Q: Two chains are in play. One is the target, with this sequence: MGNQGSVLSEEKLQELEKATNFSAKEITKILKRYGALDSSPNGEEGIPITKFLNIPEVVGNPIMPCVFAKFSGPRGGNLGPEPFLLLFSMLHPDQPMDKKQKFAFDMLDVDSQDQLGFEELFSLYKLLYSPALSDQKISHLTAQVLFRDDLATPGYINFDEFCQLVPVSEIKSRLTVQLQLS
The other is a 69-residue minibinder, which starts out as: MITRKEFREAFREFFEEIRRAKRGGDDDTSDARELFRKMFRLFLSSDFDTDKKRRYFRLFRVLEDEYLR

A model of the two together, with the target as the first chain:
């Protein structure tokens, strides 16, 4: 797509500023870090998931493989320079919480049903509470949620219910990454 | 496959019956148990992988032990 060793056009830079919360100066610095991770100069190879997960600001966060998958596209594969920028824009501390909440819900809603069933809710609680809670305890917790009388659809939770169930602090702590730009 | 769609429908019907019984103060679980059996039969004929089957078996034990007694 773009050559990481050359200056971006002013038009492309303006597009990226609109698509992210980053200034032109910040974008330039983020793409410098991208170039250090992707040995190819034109972004055609991209960043493999293994290199992404070893970024110091990312390492050890169990939700990051799912985040990577959302930005690497429906075919999967490596992360290019523009998706890299968009990913860290979503994770930025200044990204509004309602957007982080919606991103988290959509990440779990793999079939785009606008609801989370047992499989999705189990996966959520496993991300939040494993290994402290066993799979048996997680199954019990998941069942208790699905049996609530106040669900719009019995056995499923919608986005508003997801936002009530998952504390904002959990969304913030797991989906907030700020790259060090020097 | 039709079995996953039918399973999801049976799953919802089961939880709807549990909600109906709770709201009406009905402590007869025979309708819920019949829906549970239907749901379980559809689950067994599904093409879920081994890990997902283990997760569902744990859920079904919870449902029997805590909600169908």
């Amino acid at each position: 797509m773009g050559n990481q060793g050359s200056v971006l056009s002013e038009e492309k830079l303006q597009e990226l500023e609109k698509a992210t919360n980053f200034s032109a100066k910040e974008i330039t610095k983020i793409l410098k870090r991208y170039g250090a991770l992707d040995s190819s100069p034109n972004g055609e190879e991209g960043i493999p998931i293994t290199k992404f997960l070893n970024i110091p600001e990312v390492v050890g966060n169990p939700i990051m493989p799912c985040v990577f998958a959302k930005f690497s596209g429906p075919r999967g594969g490596n992360l290019g320079p523009e998706p890299f920028l968009l990913l860290f824009s979503m994770l930025h501390p200044d990204q509004p919480m309602d957007k982080k909440q919606k991103f988290a819900f959509d990440m779990l809603d793999v079939d785009s049903q606008d609801q989370l069933g047992f499989e999705e809710l189990f996966s959520l609680y496993k991300l939040l509470y494993s290994p402290a809670l066993s799979d048996q305890k997680i199954s019990h917790l998941t069942a208790q949620v699905l049996f609530r009388d106040d669900l719009a659809t019995p056995g499923y939770i919608n986005f508003d219910e997801f936002c009530q169930l998952v504390p904002v602090s959990e969304i913030k702590s797991r989906l907030t990454v700020q790259l060090q730009l020097s | 496959m039709i079995t996953r769609k039918e399973f999801r429908e049976a799953f919802r019907e089961f939880f709807e019956e549990i909600r109906r019984a709770k709201r009406g103060g009905d402590d007869d679980t025979s309708d819920a148990r019949e829906l549970f059996r239907k749901m379980f039969r559809l689950f067994l004929s599904s093409d879920f992988d081994t890990d997902k089957k283990r997760r569902y078996f744990r859920l079904f034990r919870v449902l029997e032990d805590e909600y169908l007694r």
What is the target, and which part of it matters here?

A: The target is a calcineurin subunit B-like protein from Branchiostoma; calcineurin B is the calcium-binding regulatory subunit of the phosphatase calcineurin. The site combines helices and a loop. The helices supply Phe118, Glu119, Phe122, Asp135, Gln136, Ser139, His140, Ala143, Gln144, Leu146 and Phe147, and the loop runs from Arg148 through Asp149, Asp150 and Leu151 to Pro154, Gly155 and Tyr156. So it offers greasy and aromatic surface edged with acidic groups. Poses and binding effects alike are computed here, and only experiments could confirm them.

Q: Take the starting binder as the baseline. The first swap is Leu59Asp, on the binder's third helix. What does Leu59 touch beforehand, and is the swap favourable or unfavourable for binding?

A: Unfavourable, by prediction, and the baseline stays as it is. The starting binder has no reliable predicted pose, so no contacts can be assigned to Leu59, and Asp59 has none either. One plausible reason is that a charged side chain gives up greasy surface that a binder could use against this site.

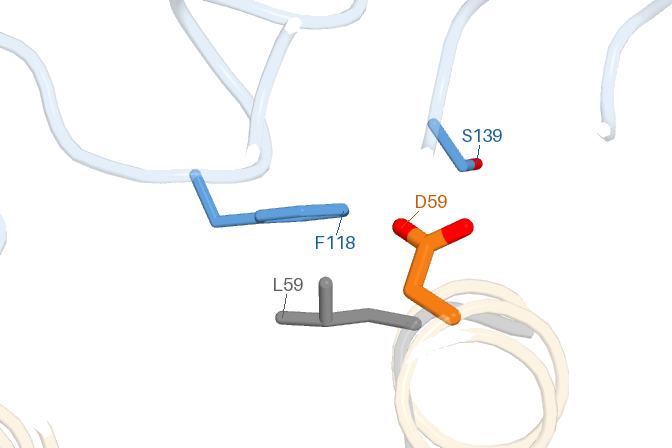
Leu59Asp on the binder, with the old side chain gray, the new one orange and target residues Phe118 and Ser139 blue; the old binder is laid onto the new pose. These views use one predicted model apiece and draw its polar contacts as dashes; only those that persist from model to model count as bonds in the text.

Q: The next round goes back to the starting binder and makes four swaps: Arg19Trp on helix 1, and Arg55Gln, Leu59Tyr and Tyr67Leu on helix 3. The old contacts are still unknown. Should I expect binding to stay intact, or change?

A: Change, for the worse, according to the prediction. The baseline is kept. No dependable pose appears for this variant, so the contacts can't explain the drop, and the four swaps can't be told apart. Losing a positive charge at 19 near an acidic site may be part of it, but that is only a guess.

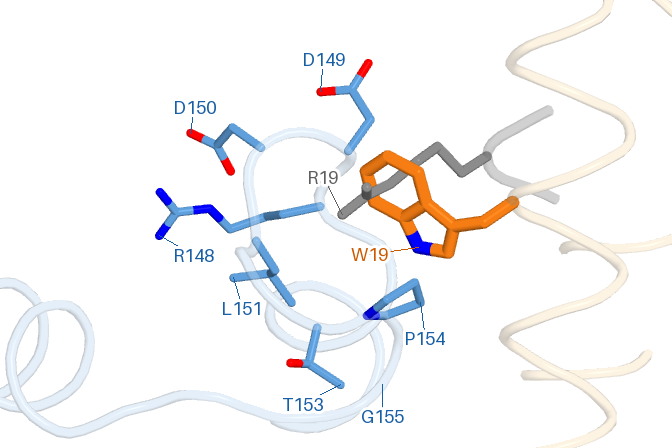
Arg19Trp on the binder, shown with target residues Arg148, Asp149, Asp150, Leu151, Thr153, Pro154 and Gly155.

Q: Still from the starting binder, the next round pairs Leu59Tyr with Leu63Ile, both on helix 3. Neither leucine has a known contact. Does the pair make the binder stickier to the target?

A: Yes, much stickier by prediction, and this pair becomes the new baseline. A confident pose now appears. Tyr59 lies against target Phe118 and Ala143, and Ile63 against target Phe147. A likely reason is that an aromatic ring and a compact greasy side chain both suit this surface. The credit belongs to the pair, since Leu59Tyr also features in the losing group of four.

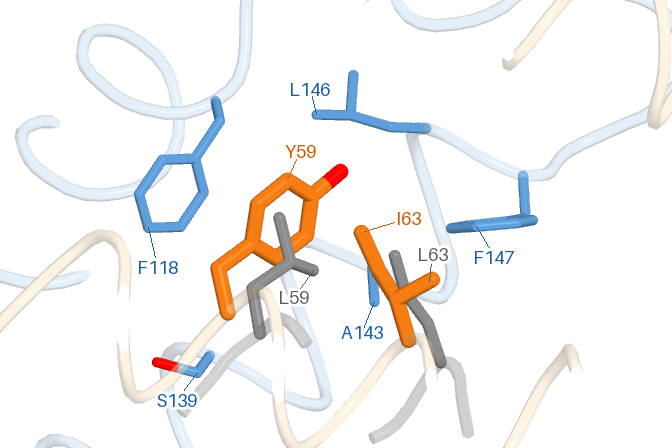
Leu59Tyr and Leu63Ile on the binder, shown with target residues Phe118, Ser139, Ala143, Leu146 and Phe147.

Q: With a pose to read, the contacts can be named. The next round combines Ile18Leu, Arg23Tyr, Tyr56Phe and Tyr59Glu. In the baseline, Ile18 rests on target Phe147, and Arg23 hydrogen-bonds to the backbone of target Asp149 and forms a salt bridge with it. Tyr56 contacts target Phe118 and Glu119, with a hydrogen bond to Glu119, while Tyr59 covers Phe118 and Ala143. What is the verdict?

A: Strongly detrimental, as modelled, so the baseline stands. The confident pose disappears, leaving no new contacts to read. The group removes a positive charge facing an aspartate and puts a negative one against greasy surface, which probably hurts, though no single swap can be blamed.

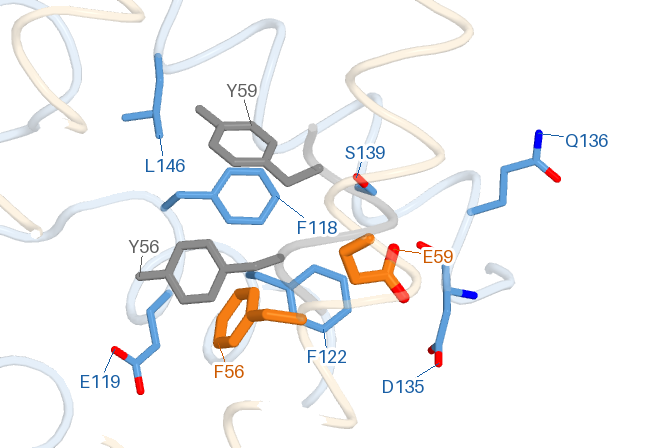
Tyr59Glu and Tyr56Phe on the binder, shown with target residues Phe118, Glu119, Phe122, Asp135, Gln136, Ser139 and Leu146.

Q: Now Arg4Gln, Ile18Met, Arg58Pro and Tyr59Glu together. Arg4 pairs with target Asp111 and Arg58 with target Asp135, both as salt bridges. Ile18 sits on target Phe147, and Tyr59 on Phe118 and Ala143. Is this favourable or unfavourable?

A: Very unfavourable, by prediction, and nothing carries forward. Again the pose can't be trusted, so the replacements have no contacts to report. Proline tends to disrupt a helix, and two arginines facing aspartates are lost at the same time. Either could contribute, as could Tyr59Glu.

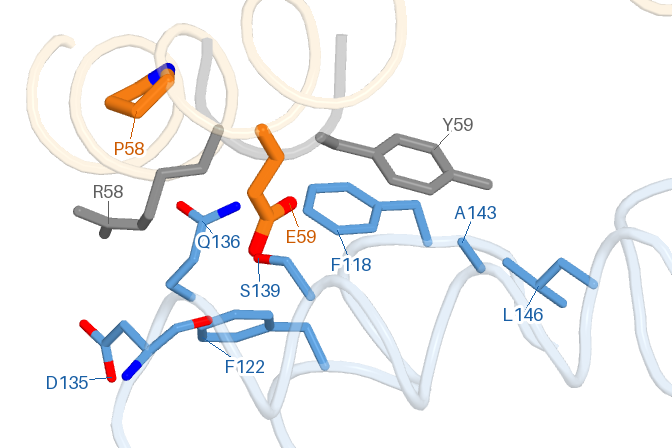
Tyr59Glu and Arg58Pro on the binder, laid onto the earlier design's pose, with target residues Phe118, Phe122, Asp135, Gln136, Ser139, Ala143 and Leu146.

Q: The following round trims two rings on helix 1, with Phe11Leu and Phe15Leu. Phe11 only grazes target Tyr156, whereas Phe15 covers target Leu146, Phe147, Pro154 and Gly155. Does binding stay intact, or change?

A: It changes for the worse, in the prediction, and the baseline is unchanged. Leu11 has no steady contact, and Leu15 keeps only Phe147 and Pro154. Elsewhere, binder Arg4 and Arg19 lose their salt bridges to the target, while Lys22 gains one with Asp149. The smaller side chains probably cover less of the greasy surface, though the two swaps aren't separated.

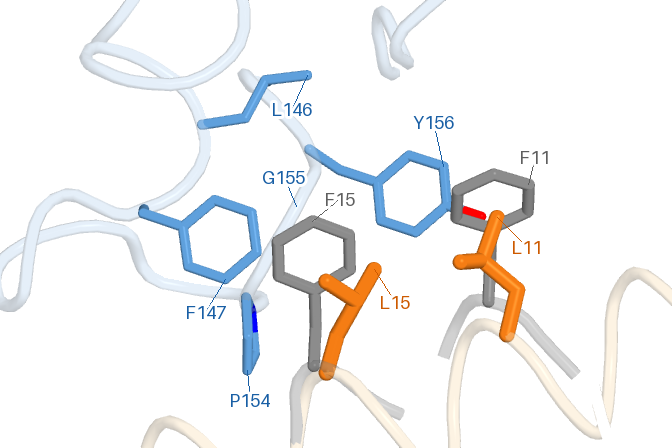
Phe15Leu and Phe11Leu on the binder, shown with target residues Leu146, Phe147, Pro154, Gly155 and Tyr156.

Q: Next come Arg4Lys and Lys52Ile. Arg4 has its salt bridge with target Asp111, and Lys52, at the start of helix 3, has one with target Glu119. Is the binder stickier with both swaps?

A: No, about equally sticky by prediction, so the baseline is kept. Lys4 preserves the salt bridge with Asp111. Ile52 loses the one with Glu119 and makes only slight contact there. Lysine keeps the positive charge at 4, which fits the small effect, and the charge at 52 seems to matter little here.

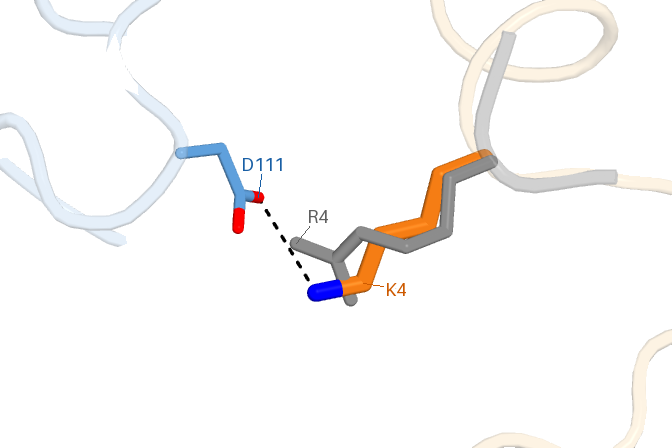
Arg4Lys on the binder, shown with target residue Asp111.

Q: Then Arg19Thr with Tyr56Met. Arg19 hydrogen-bonds to the backbone of target Asp149 and Leu151, makes a salt bridge with Asp149 and lies against Pro154. Tyr56 touches target Phe118 and Glu119, with a hydrogen bond to Glu119. What is the verdict?

A: Detrimental by a wide margin, on the computed ranking, and the baseline holds. No reliable pose remains. Threonine is short and uncharged, so it can't replace arginine's salt bridge, and methionine can't supply tyrosine's hydroxyl. Either loss might matter, and the round doesn't say which.

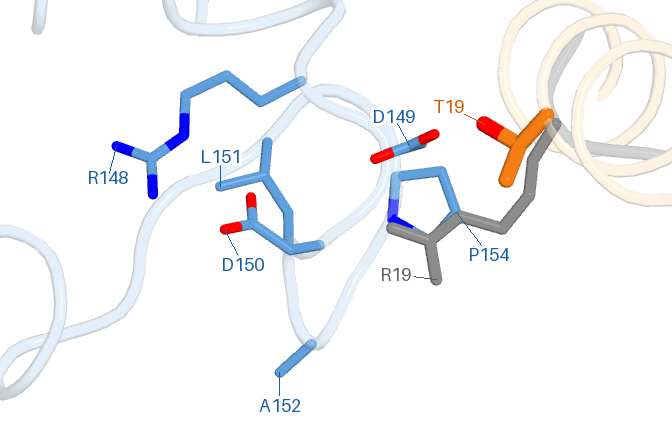
Arg19Thr on the binder, shown with target residues Arg148, Asp149, Asp150, Leu151, Ala152 and Pro154.

Q: The next pair is Arg8Ser on helix 1 and Tyr67Lys near the end of helix 3. Arg8 forms a salt bridge with target Asp111 and rests on Gln113, and Tyr67 lies on target Phe147. Favourable or unfavourable?

A: Highly unfavourable, as predicted, and neither swap is kept. The pose is lost, so Ser8 and Lys67 have no contacts to describe. Serine drops a charge that faces an aspartate, and lysine replaces a ring on a greasy surface. Both changes look unhelpful, but their shares are unknown.

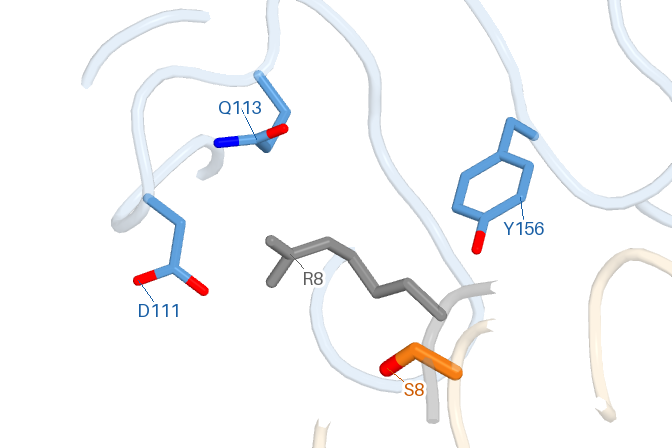
Arg8Ser on the binder, shown with target residues Asp111, Gln113 and Tyr156.

Q: Another four follow: Arg4Lys, Glu16Asp, Arg58Gln and Tyr67Ile. Arg4 pairs with target Asp111, Glu16 just reaches Pro154, Arg58 has its salt bridge with Asp135, and Tyr67 lies on Phe147. Will binding hold, or change?

A: It is expected to change much for the worse, leaving the baseline in place. This time the pose survives. Lys4 keeps its salt bridge, Asp16 still just reaches Pro154, and Ile67 stays on Phe147. Gln58 still touches Asp135, but without the salt bridge, and binder Arg19 loses its own with Asp149. Fewer charge pairs may explain part of the fall, though the contacts hardly account for its size.

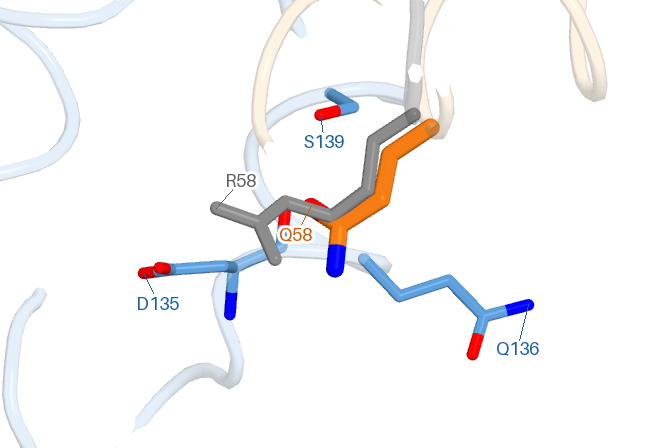
Arg58Gln on the binder, shown with target residues Asp135, Gln136 and Ser139.

Q: What about Phe15Tyr, Arg19Phe, Tyr56Lys and Tyr67Phe? Phe15 covers target Leu146, Phe147, Pro154 and Gly155. Arg19 holds Asp149 and the backbone of Leu151, Tyr56 contacts Phe118 and Glu119, and Tyr67 lies on Phe147. Stickier?

A: No, far less sticky by prediction, and the baseline doesn't move. With no trustworthy pose, new contacts can't be given. Phenylalanine at 19 can't form arginine's salt bridge, which is a likely cost, but the other three swaps may weigh in too.

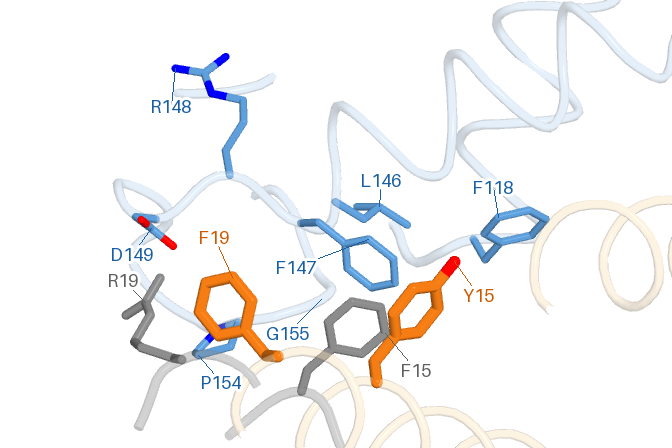
Phe15Tyr and Arg19Phe on the binder, shown with target residues Phe118, Leu146, Phe147, Arg148, Asp149, Pro154 and Gly155.

Q: Now a single swap, Lys22Arg, on helix 1. Lys22 makes only marginal contact with target Phe147. What is the verdict?

A: Neutral, as computed, so the baseline stays. Arg22 gains a hydrogen bond to the backbone of Phe147, while neighbouring Arg23 gives up some of its contact with Asp149. The gain and the loss may roughly cancel.

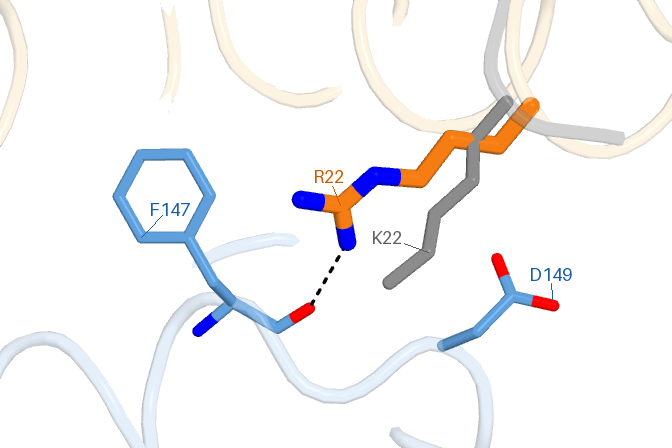
Lys22Arg on the binder, shown with target residues Phe147 and Asp149.

Q: Next, two neighbouring rings change, with Phe14Trp and Phe15Tyr. Phe14 sits on target Phe147, and Phe15 covers Leu146, Phe147, Pro154 and Gly155. Favourable or unfavourable?

A: Markedly unfavourable, on prediction, and the baseline remains. The pose is no longer reliable. Both replacements are still aromatic, so aromaticity alone isn't enough. Extra bulk at 14 or an added hydroxyl at 15 may fit poorly, but the pair can't be split.

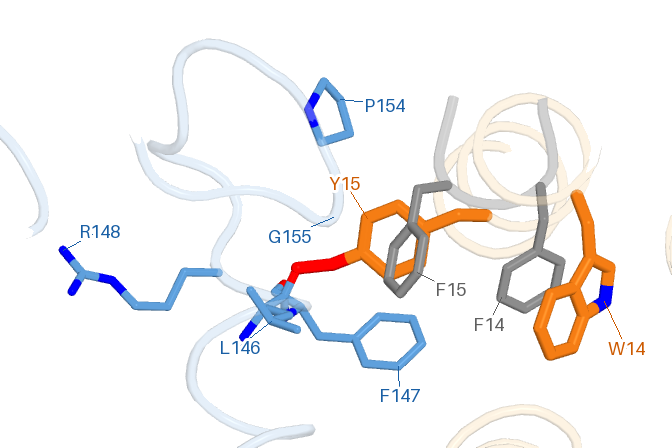
Phe15Tyr and Phe14Trp on the binder, shown with target residues Leu146, Phe147, Arg148, Pro154 and Gly155.

Q: Then Glu16Asp with Val62Ala. Glu16 just reaches target Pro154, and Val62 on helix 3 rests on target Ser139 and His140. Does binding stay intact, or change?

A: A large change for the worse is predicted, and neither swap is adopted. No dependable pose is left. Alanine is smaller than valine and probably covers less of the target, yet such modest edits don't obviously explain so large a drop.

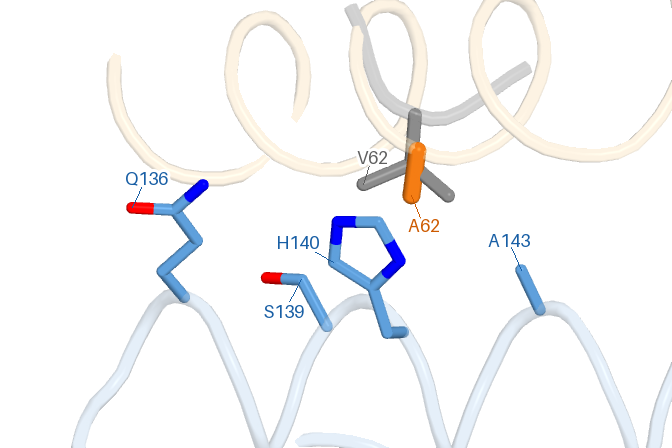
Val62Ala on the binder, shown with target residues Gln136, Ser139, His140 and Ala143.

Q: The next four are Glu16Gln, Lys22Arg, Phe48Tyr and Arg55Gln. Glu16 and Lys22 have only marginal contacts, with target Pro154 and Phe147. Phe48, in a loop, has no steady contact, and Arg55 lies on target Phe118 and Phe122. Stickier?

A: Yes, stickier by prediction, and all four enter the new baseline. Tyr48 now touches Glu119 and hydrogen-bonds to it. Arg22 hydrogen-bonds to the backbone of Phe147, Gln55 keeps both phenylalanines, and Gln16 still just reaches Pro154. Binder Arg4 loses its salt bridge with Asp111. Tyrosine's added hydroxyl is a plausible help, but the gain belongs to the group.

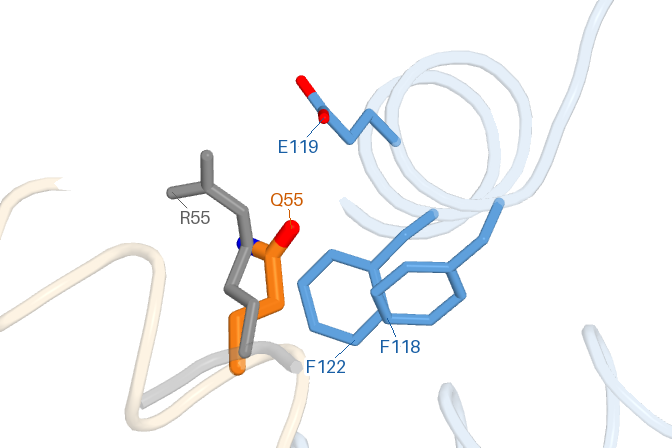
Arg55Gln on the binder, shown with target residues Phe118, Glu119 and Phe122.

Q: On that new baseline, try Lys52Arg alone. Lys52 lies against target Glu119. What is the verdict?

A: Neutral, by prediction, so lysine stays. Arg52 keeps the contact and adds a salt bridge with Glu119. Both residues are positively charged, which may be why so little changes.

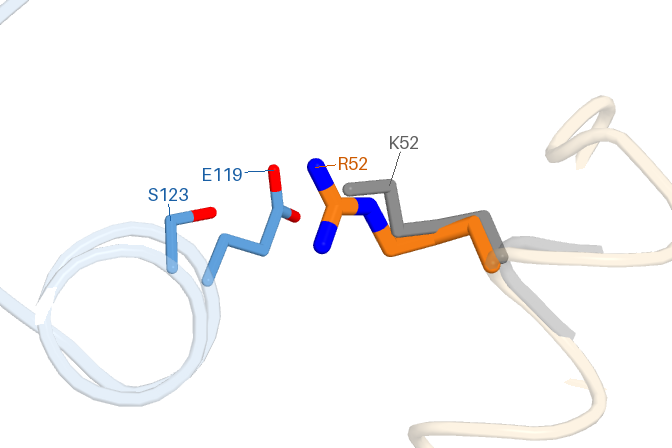
Lys52Arg on the binder, shown with target residues Glu119 and Ser123.

Q: And Glu66Gln alone, late in helix 3? Glu66 hydrogen-bonds to target His140. Favourable or unfavourable?

A: Neither; it looks neutral in the prediction, and the baseline is kept. Gln66 loses the hydrogen bond and makes only light contact with His140. That bond probably adds little to the modelled binding.

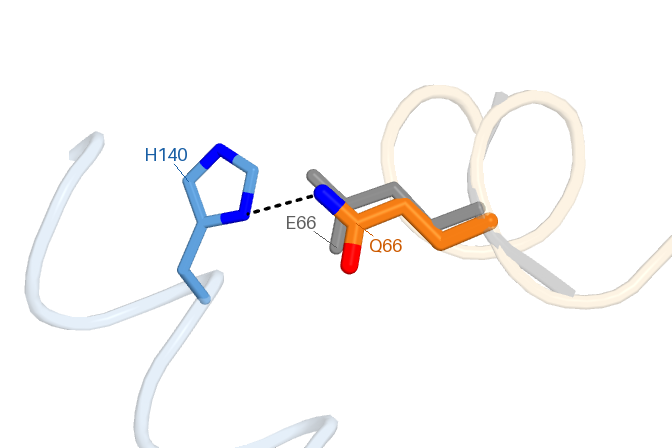
Glu66Gln on the binder, shown with target residue His140.

Q: Next is Tyr59Phe, a single swap that removes one hydroxyl. Tyr59 lies on target Phe118 and Ala143. Does binding stay intact, or change?

A: It changes for the better, by prediction, and Phe59 joins the baseline. Phe59 keeps Phe118 and Ala143 and adds Leu146, while binder Phe11 now lies against Tyr156. A plain ring likely suits this greasy pocket better than one carrying a polar hydroxyl.

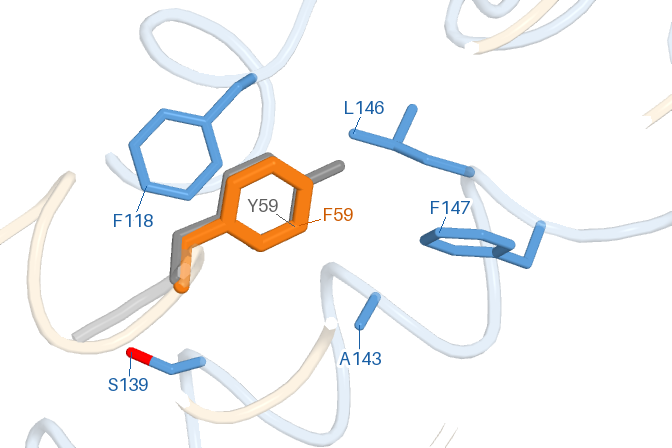
Tyr59Phe on the binder, shown with target residues Phe118, Ser139, Ala143, Leu146 and Phe147.

Q: Where does that leave the design?

A: That last variant is the overall best, predicted to bind far better than the start, with a confident pose. It carries Glu16Gln, Lys22Arg, Phe48Tyr, Arg55Gln, Leu59Phe and Leu63Ile relative to the starting binder. Its sequence is: MITRKEFREAFREFFQEIRRARRGGDDDTSDARELFRKMFRLFLSSDYDTDKKRQYFRFFRVIEDEYLR

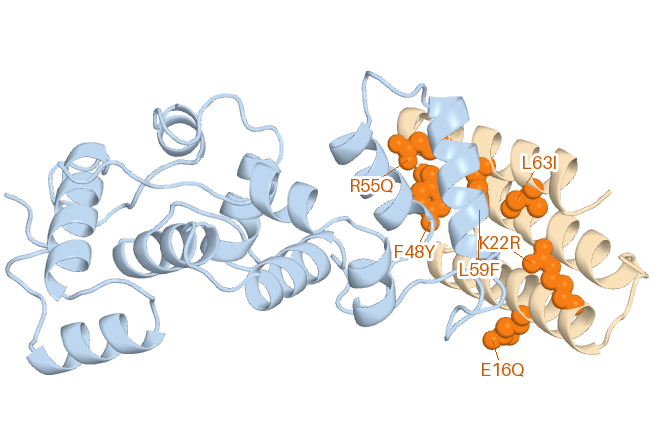
The whole final complex, with the target pale blue, the binder pale orange and the side chains that differ from the start shown as orange spheres.

Q: So what does this target want from a binder?

A: The predictions favor a greasy core flanked by positive charge. Position 59 gives the clearest lesson. Phenylalanine beats tyrosine there in a direct comparison, aspartate hurts the starting binder on its own, and glutamate appears only in losing groups. Around it, Phe11, Phe14, Phe15, Ile18, Val62, Ile63 and Tyr67 cover the surface formed by target Phe118, Ala143, Leu146, Phe147 and the Pro154 to Tyr156 stretch. Every replacement tried at 11, 14, 15, 18, 62 or 67 sits in a losing group, so keeping those residues is the cautious choice, though none is proven essential.

On the charged side, Arg19 and Arg23 meet target Asp149, and Arg58 meets Asp135. Swaps that remove these arginines always come in losing company, so the advice is to keep them, with that doubt attached. Tyr48 and Tyr56 both hydrogen-bond to target Glu119. Tyr48 arrives within a winning group, and the replacements for Tyr56 all fall in losing ones.

Some positions look forgiving. Lysine or arginine serves at 22 and 52, and glutamate or glutamine at 66, with little predicted difference. The salt bridge from Arg4 to Asp111 seems dispensable, since the design improves in a round where it disappears. What to avoid is acid at 59 and, more tentatively, proline at 58, smaller side chains at 15 and 62, and uncharged ones at 19.